# Minibinder variants against a Desulfuromonadia coiled-coil protein

The target is a coiled coil domain-containing protein from Desulfuromonadia.

Target sequence: MDRKEAYREKLDAQLKELKAKIDQLENRVSSLSADAKAELVKDIHDLRKRKMIVREKWNELQKAGGEAWDAMREGVEKATAELKESLEKVISRFK

Starting binder: SEEEIKKMSAEELIDYINSPEMQEALNQPPDTPESQARSLKYNKYEKIILALLRIKLEEHKGDPELNARLQEALMNNDLFFTPPPPQ

Co-folded model of the target and the binder:
Amino acid sequence: MDRKEAYREKLDAQLKELKAKIDQLENRVSSLSADAKAELVKDIHDLRKRKMIVREKWNELQKAGGEAWDAMREGVEKATAELKESLEKVISRFK
Amino acid sequence: SEEEIKKMSAEELIDYINSPEMQEALNQPPDTPESQARSLKYNKYEKIILALLRIKLEEHKGDPELNARLQEALMNNDLFFTPPPPQ
């Protein structure tokens, strides 16, 4: 299995799990107070920006080779961890 | 409007998700009651459109140009879309 494909599959599985949790939260939107809906909208906006960072880092990794690959992979992992942390905060706030 | 979205072609879905109206609503900081309400409405539309784009991506595997446009639209708009590695 190619290293890039193996890493892509790992990242995809992580994001799929987080998506399922967000979908559950969004199914409850109609029961949220006006303030809670406003907070969710702000949280989605912040998540959007963090996903753009992950995408930028991912594109850099796709172009990298040799020793640069490992350094760029660490950057993608950090950005993904920050996205995950932000998403888990959102989930815990509305759970 | 959800019914209209569900009837859209792949090209129409790409055009709508990338439209100035949609992008302004999705990317605008939601710092006023008006922008928050607009964002909530268009986040709901976005969710429907992204689900349809993923379906269209599978349907149009045999059309490289349209498939590339669909992947680009998903990469730019879907928080959870991971592009396939380059061939």

All structures and binding effects described here are predicted by computation, not measured in experiments.

## 1. M75E

Met75, in binder helix 5, hydrogen-bonds through its backbone to target Arg55. With M75E, predicted affinity is essentially unchanged. Glu75 keeps the bond, which probably needs no particular side chain. The starting design remains the parent.

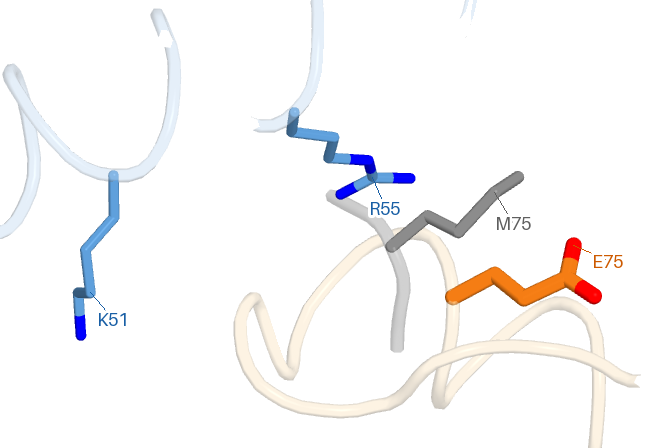
M75E near target Lys51 and Arg55, with the old side chain gray, the new one orange and target residues blue. The close-ups each come from a single predicted structure, whose polar contacts are dashed; a bond that most other predictions lack is treated as absent in the text.

## 2. T82Q+P85D

In the binder's C-terminal loop, Thr82 grazes target Arg8, Leu11, Asp12 and Leu15, while Pro85 rests against Glu5 and Arg8. The pair leaves predicted binding about level and is set aside. Gln82 packs against target Asp12 and Trp58, but Asp85 has no lasting contact, so gain and loss may cancel.

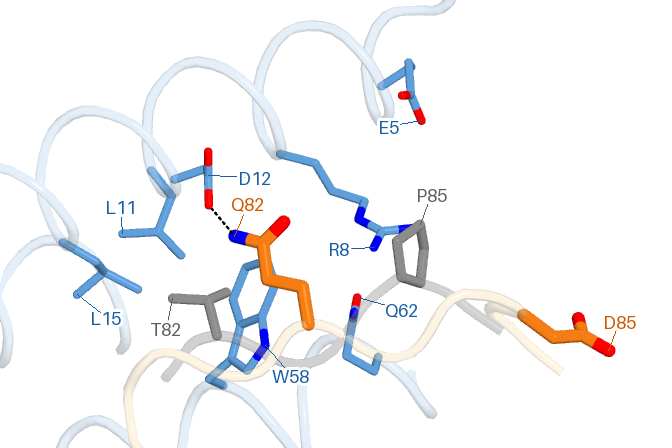
T82Q+P85D with target Glu5, Arg8, Asp12 and Trp58.

## 3. F80W

Binder loop residue Phe80 lies against target Leu15, Lys19 and Ile22. Tryptophan is expected to make little difference to affinity, and the parent stays. Trp80 keeps these partners and adds target Lys51, suggesting room for a larger ring but little reward.

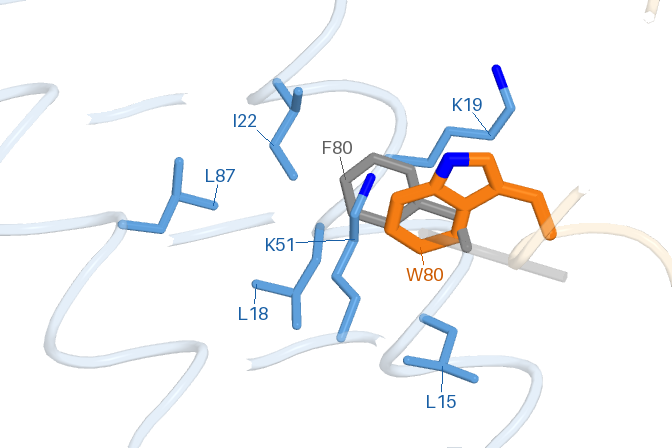
F80W among target Leu15, Lys19, Ile22 and Lys51.

## 4. S39F

Ser39, in binder helix 4, only brushes target Val41. S39F is predicted to boost binding greatly, and this variant becomes the parent.

Phe39 packs against target Ile44, His45 and Arg48, and the backbones of binder Leu26, Asn27 and Gln28 gain hydrogen bonds to His45. The ring probably buries helix surface that serine cannot reach, and may seat the neighboring binder segment against the histidine.

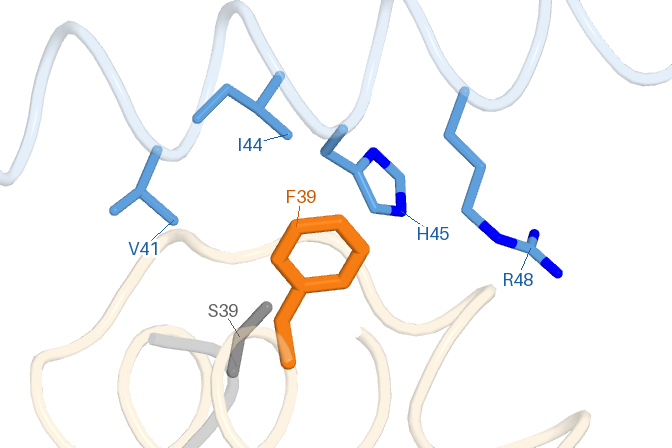
S39F facing target Val41, Ile44, His45 and Arg48.

## 5. N43R+M75Q

Asn43, in binder helix 4, hydrogen-bonds to target Glu26, and in this parent the Met75 backbone bonds to target Asn59. Predicted affinity hardly moves, so neither mutation is kept. Gln75 preserves the backbone bond. Arg43 forms a salt bridge with Glu26 but also approaches target Lys51, whose like charge may offset the attraction.

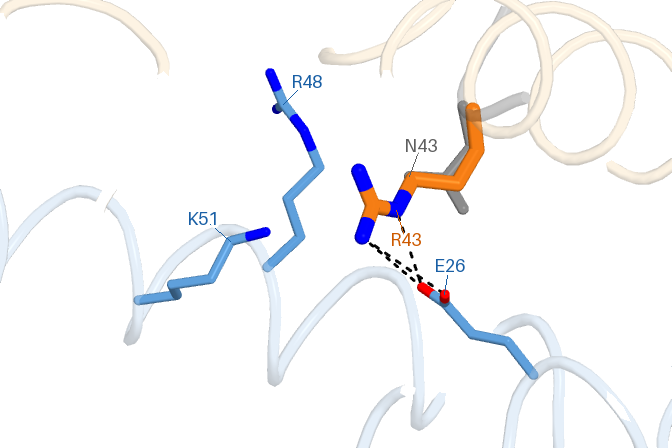
N43R beside target Glu26, Arg48 and Lys51.

## 6. D31E+F80W

Both sites lie in binder loops: Asp31 skims target Lys42, and Phe80 contacts target Leu15 and Lys19. The complex is predicted to be about as stable as before, and the parent is retained. Glu31 stays marginal, while Trp80 adds target Ile22 and Lys51, again without apparent benefit.

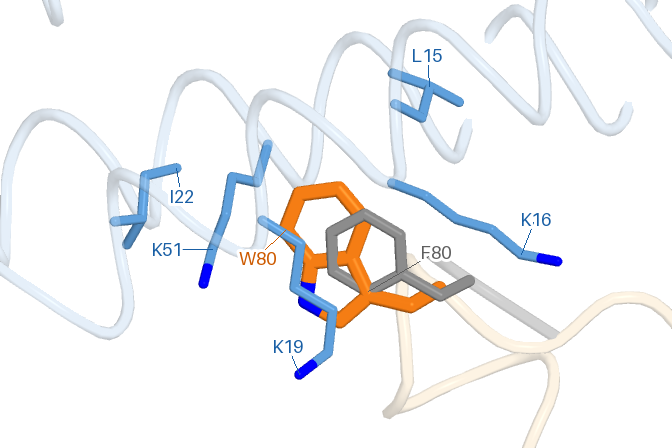
F80W with target Leu15, Lys19, Ile22 and Lys51.

## 7. F39Q+L40W

In binder helix 4, Phe39 covers target Ile44, His45 and Arg48, and its neighbor Leu40 meets target Val29 and Val41. Together the mutations are predicted to destabilize the complex severely, and they are dropped.

Gln39 reaches only target Val41, and the three backbone bonds to His45 vanish. Trp40 keeps the leucine's partners and adds the target's own Leu40. Losing the Phe39 ring is the likely cause, as it undoes the contacts of variant 4, though the bulky tryptophan may contribute.

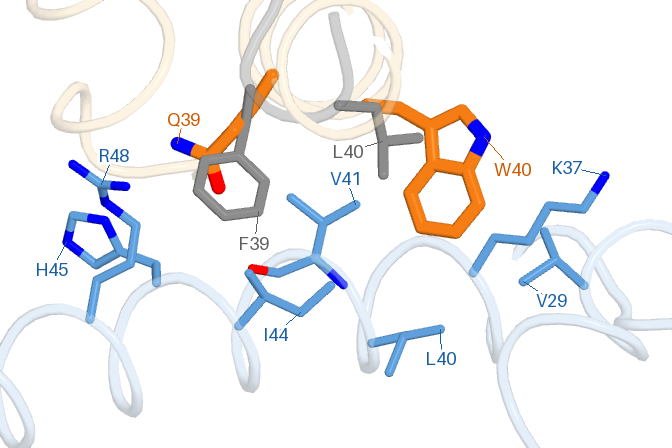
F39Q+L40W with target Val29, Val41, Ile44, His45 and Arg48.

## 8. P30Q+F80Q

Binder loop residue Pro30 sits against target Val41, Lys42 and His45, and Phe80 against target Leu15 and Lys19. With glutamine at both sites, predicted affinity is lower, so the parent stands.

Gln30 retains only His45, and binder Asn27 loses its backbone bond to that residue. Gln80 lies against target Lys16 and Lys19, while binder Leu79 loses its packing with target Arg55. Proline's rigidity may help hold its loop beside His45, but the two mutations' effects cannot be separated.

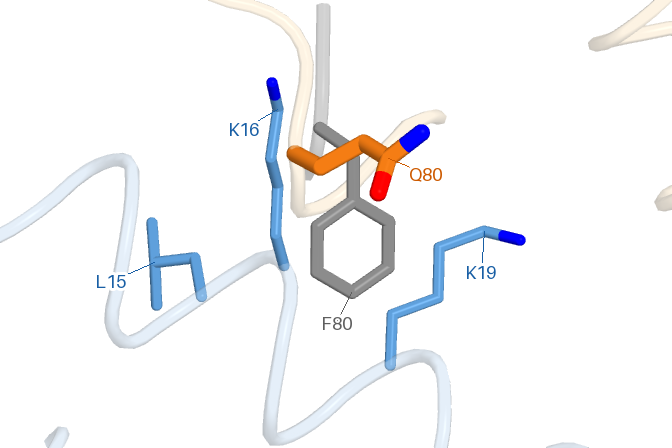
F80Q near target Leu15, Lys16 and Lys19.

## 9. P33K

Pro33, in binder helix 4, makes no consistent contact with the target. P33K has no appreciable effect on predicted binding and is not adopted. Lys33 finds no partner either, as fits a position outside the interface.

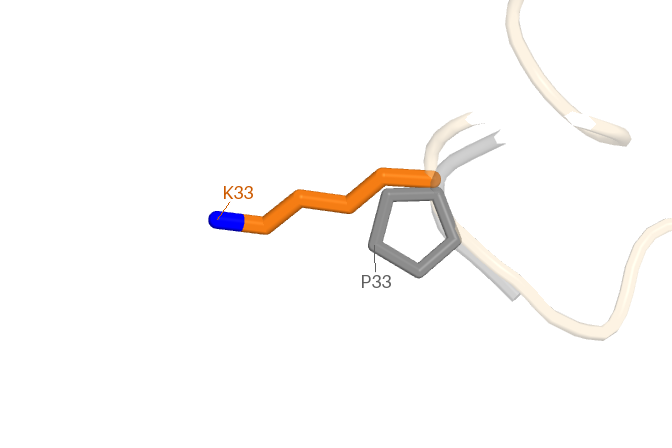
P33K, with no target residue near enough to draw.

## 10. P29L+Q36F

Binder loop residue Pro29 lightly touches target His45, and Gln36 in helix 4 packs against target Ala38 and Val41. This combination is expected to reduce affinity sharply and is discarded. The variant cannot be placed reliably on the target, so its contacts offer no explanation. A loosened loop or crowding by the new ring is possible.

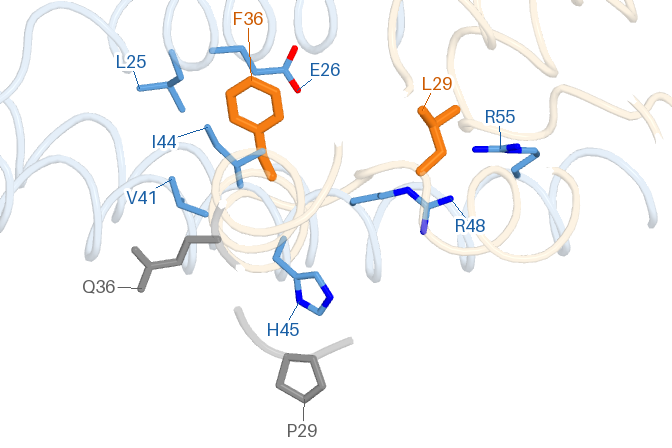
P29L+Q36F laid onto the parent's pose, with target residues including Val41, Ile44, His45 and Arg48.

## 11. S1G+F81Y

Ser1, at the binder's N-terminus, has no stable target contact, and Phe81 in the C-terminal loop just grazes target Trp58. The pair is predicted to stabilize the complex, and both mutations pass into the new parent.

Gly1 remains unengaged, while the Tyr81 backbone hydrogen-bonds to target Arg55. A better-seated loop is plausible, but that bond does not use the added hydroxyl, and neither mutation is tested alone.

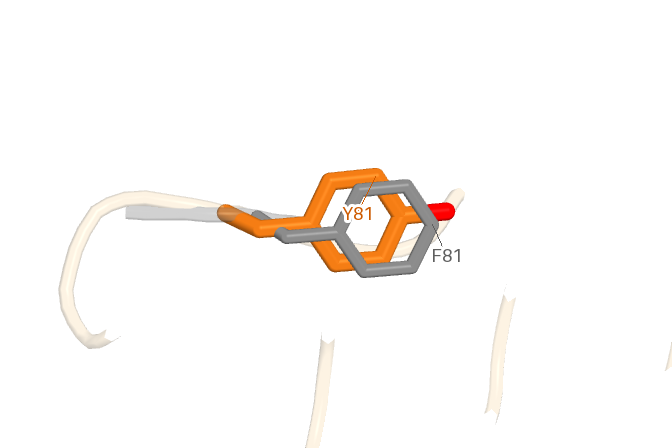
F81Y, with no target residue within drawing distance.

## 12. L40Y

Leu40, in binder helix 4, nestles against target Val29 and Val41. Tyrosine here is predicted to diminish binding, so leucine stays.

Tyr40 keeps both valines, adds target Lys37 and hydrogen-bonds to the backbone of Lys37 and Val41. Elsewhere, binder Phe80 loses target Lys51 and binder Pro83 loses target Gln62. The larger side chain may shift the binder, gaining local contacts at the expense of distant ones.

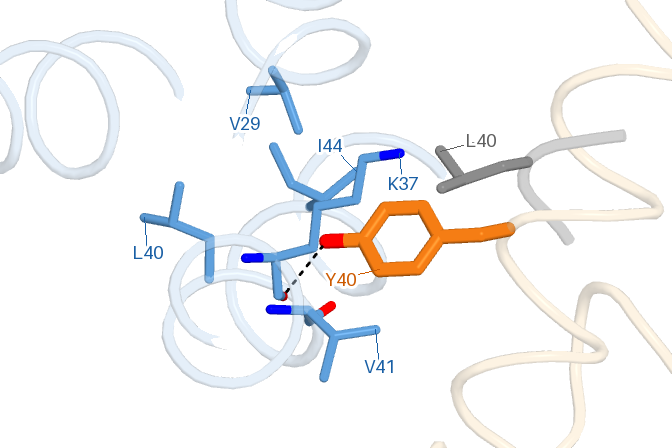
L40Y against target Val29, Lys37 and Val41.

## 13. F39P+F80Y

Binder Phe39 lies across target Ile44, His45 and Arg48, while Phe80 touches target Leu15, Lys19 and Lys51. Predicted affinity is far lower for this variant, which is not carried forward. No dependable bound arrangement emerges. Proline removes the aromatic ring and can distort helix 4, making it the likelier culprit, although F80Y is not isolated.

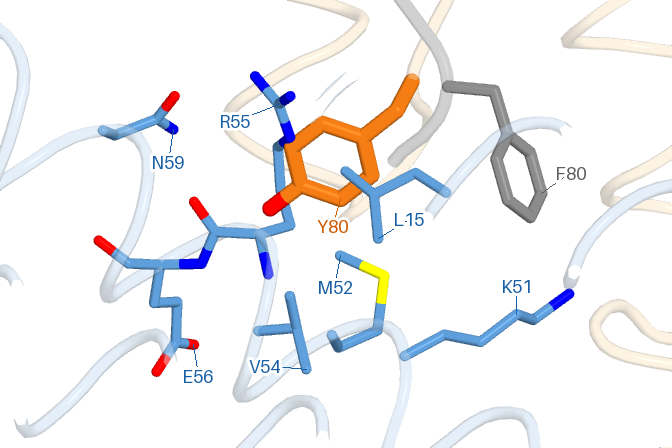
F80Y overlaid on the parent's pose, with target residues including Leu15, Lys51 and Arg55.

## 14. L70I+F80D

Leu70, in binder helix 5, has no regular target partner; Phe80 contacts target Leu15, Lys19 and Lys51. Predicted affinity roughly matches that of the parent, which is kept.

Ile70 stays out of contact. Asp80 lies against target Lys16 and Lys19, and both it and binder Asp78 form salt bridges with Lys19, although binder Arg54 brings a like charge nearby. Charge pairing may compensate for the lost aromatic packing.

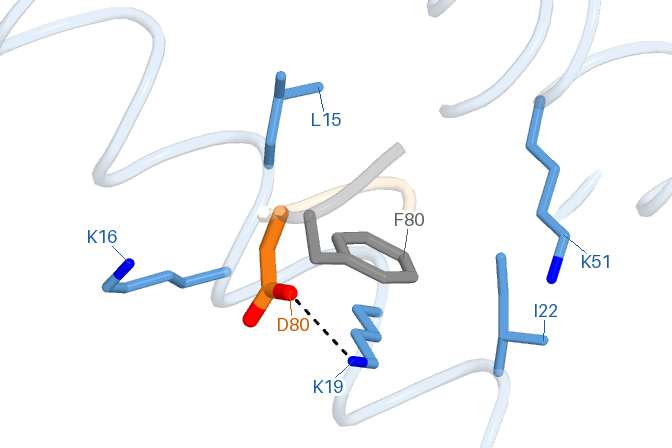
F80D with target Leu15, Lys16, Lys19 and Lys51.

## 15. L26E+Q28F

Leu26, in binder helix 3, packs against target Arg48, and both it and loop residue Gln28 bond through their backbones to target His45. The mutations are expected to reduce affinity and are left behind.

Glu26 keeps its contacts and adds a salt bridge with Arg48, but Phe28 loses the His45 bond. Binder Leu79 and Tyr81 also lose their backbone bonds to target Arg55. These losses seem to outweigh the new charge pair.

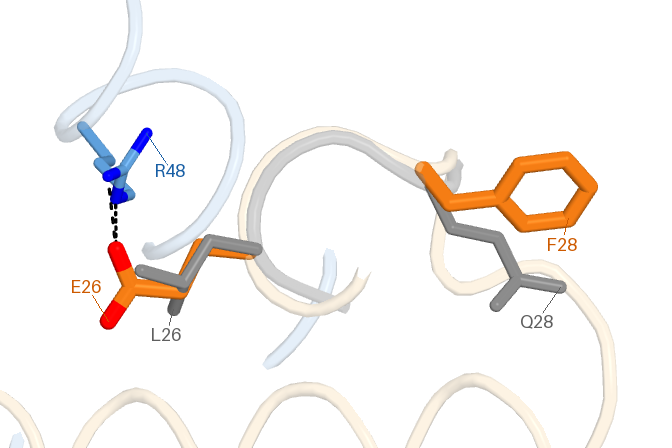
L26E+Q28F beside target Arg48.

## 16. F39M+D78E

Binder Phe39 contacts target Ile44, His45 and Arg48, and loop residue Asp78 makes a backbone bond to target Arg55. The changes are predicted to destabilize the complex, so the parent is unchanged.

Glu78 keeps its bond and reaches target Lys19. Met39 holds Ile44 and His45 but not Arg48. Binder Leu26 and Asn27 lose their His45 bonds, and binder Lys47 loses its salt bridge with target Asp23. Flexible methionine probably replaces the flat ring only in part, though D78E may share the blame.

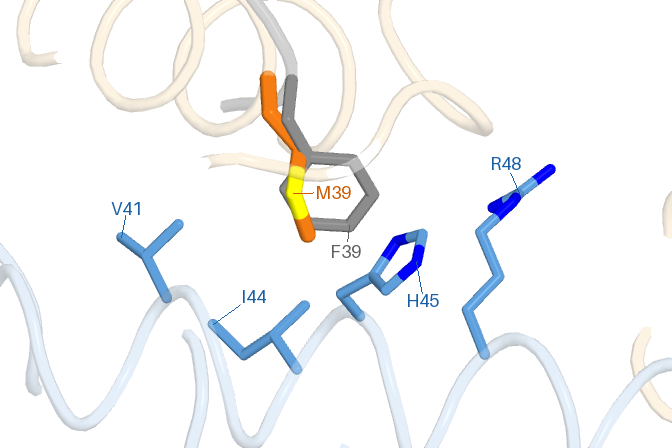
F39M facing target Val41, Ile44, His45 and Arg48.

## The final design and what the target favors

The best design is variant 11, carrying S1G+S39F+F81Y, and its predicted affinity is far higher than the starting binder's.

Final sequence: GEEEIKKMSAEELIDYINSPEMQEALNQPPDTPESQARFLKYNKYEKIILALLRIKLEEHKGDPELNARLQEALMNNDLFYTPPPPQ

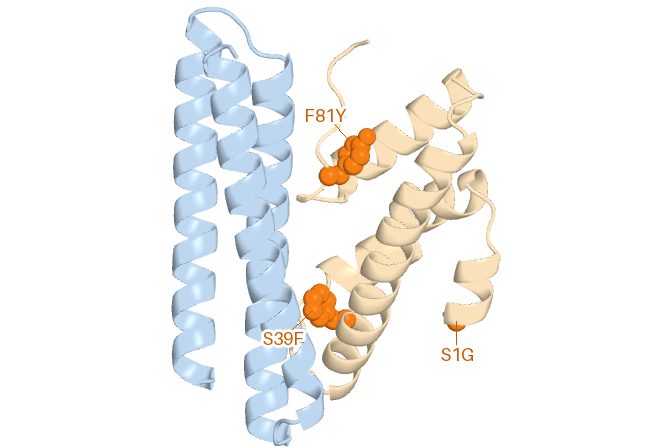
The final complex, with the target pale blue, the binder pale orange and side chains that differ from the start as orange spheres.

Above all, the predictions favor phenylalanine at binder position 39, covering target Ile44, His45 and Arg48, with the backbone of binder residues 26 to 28 bonded to His45. Nearby, they favor leucine over tyrosine at position 40, against target Val29 and Val41, and less directly support keeping binder Pro29, Pro30 and Gln36. Polar partners flank this patch: binder Glu46 pairs with target Arg48, binder Lys47 with target Asp23 and Glu26, and binder Asn43 with that same glutamate.

At a second patch, the backbones of binder residues 75, 78, 79 and 81 bond to target Arg55, with Leu79 supplying hydrophobic packing and tyrosine occupying position 81. Side chains at 75 and 80 appear more forgiving.

The predictions argue against replacing Phe39, putting a bulky aromatic at position 40, or disturbing the binder loop beside target His45. Extra packing or a new salt bridge is not expected to help when it costs the established backbone hydrogen bonds.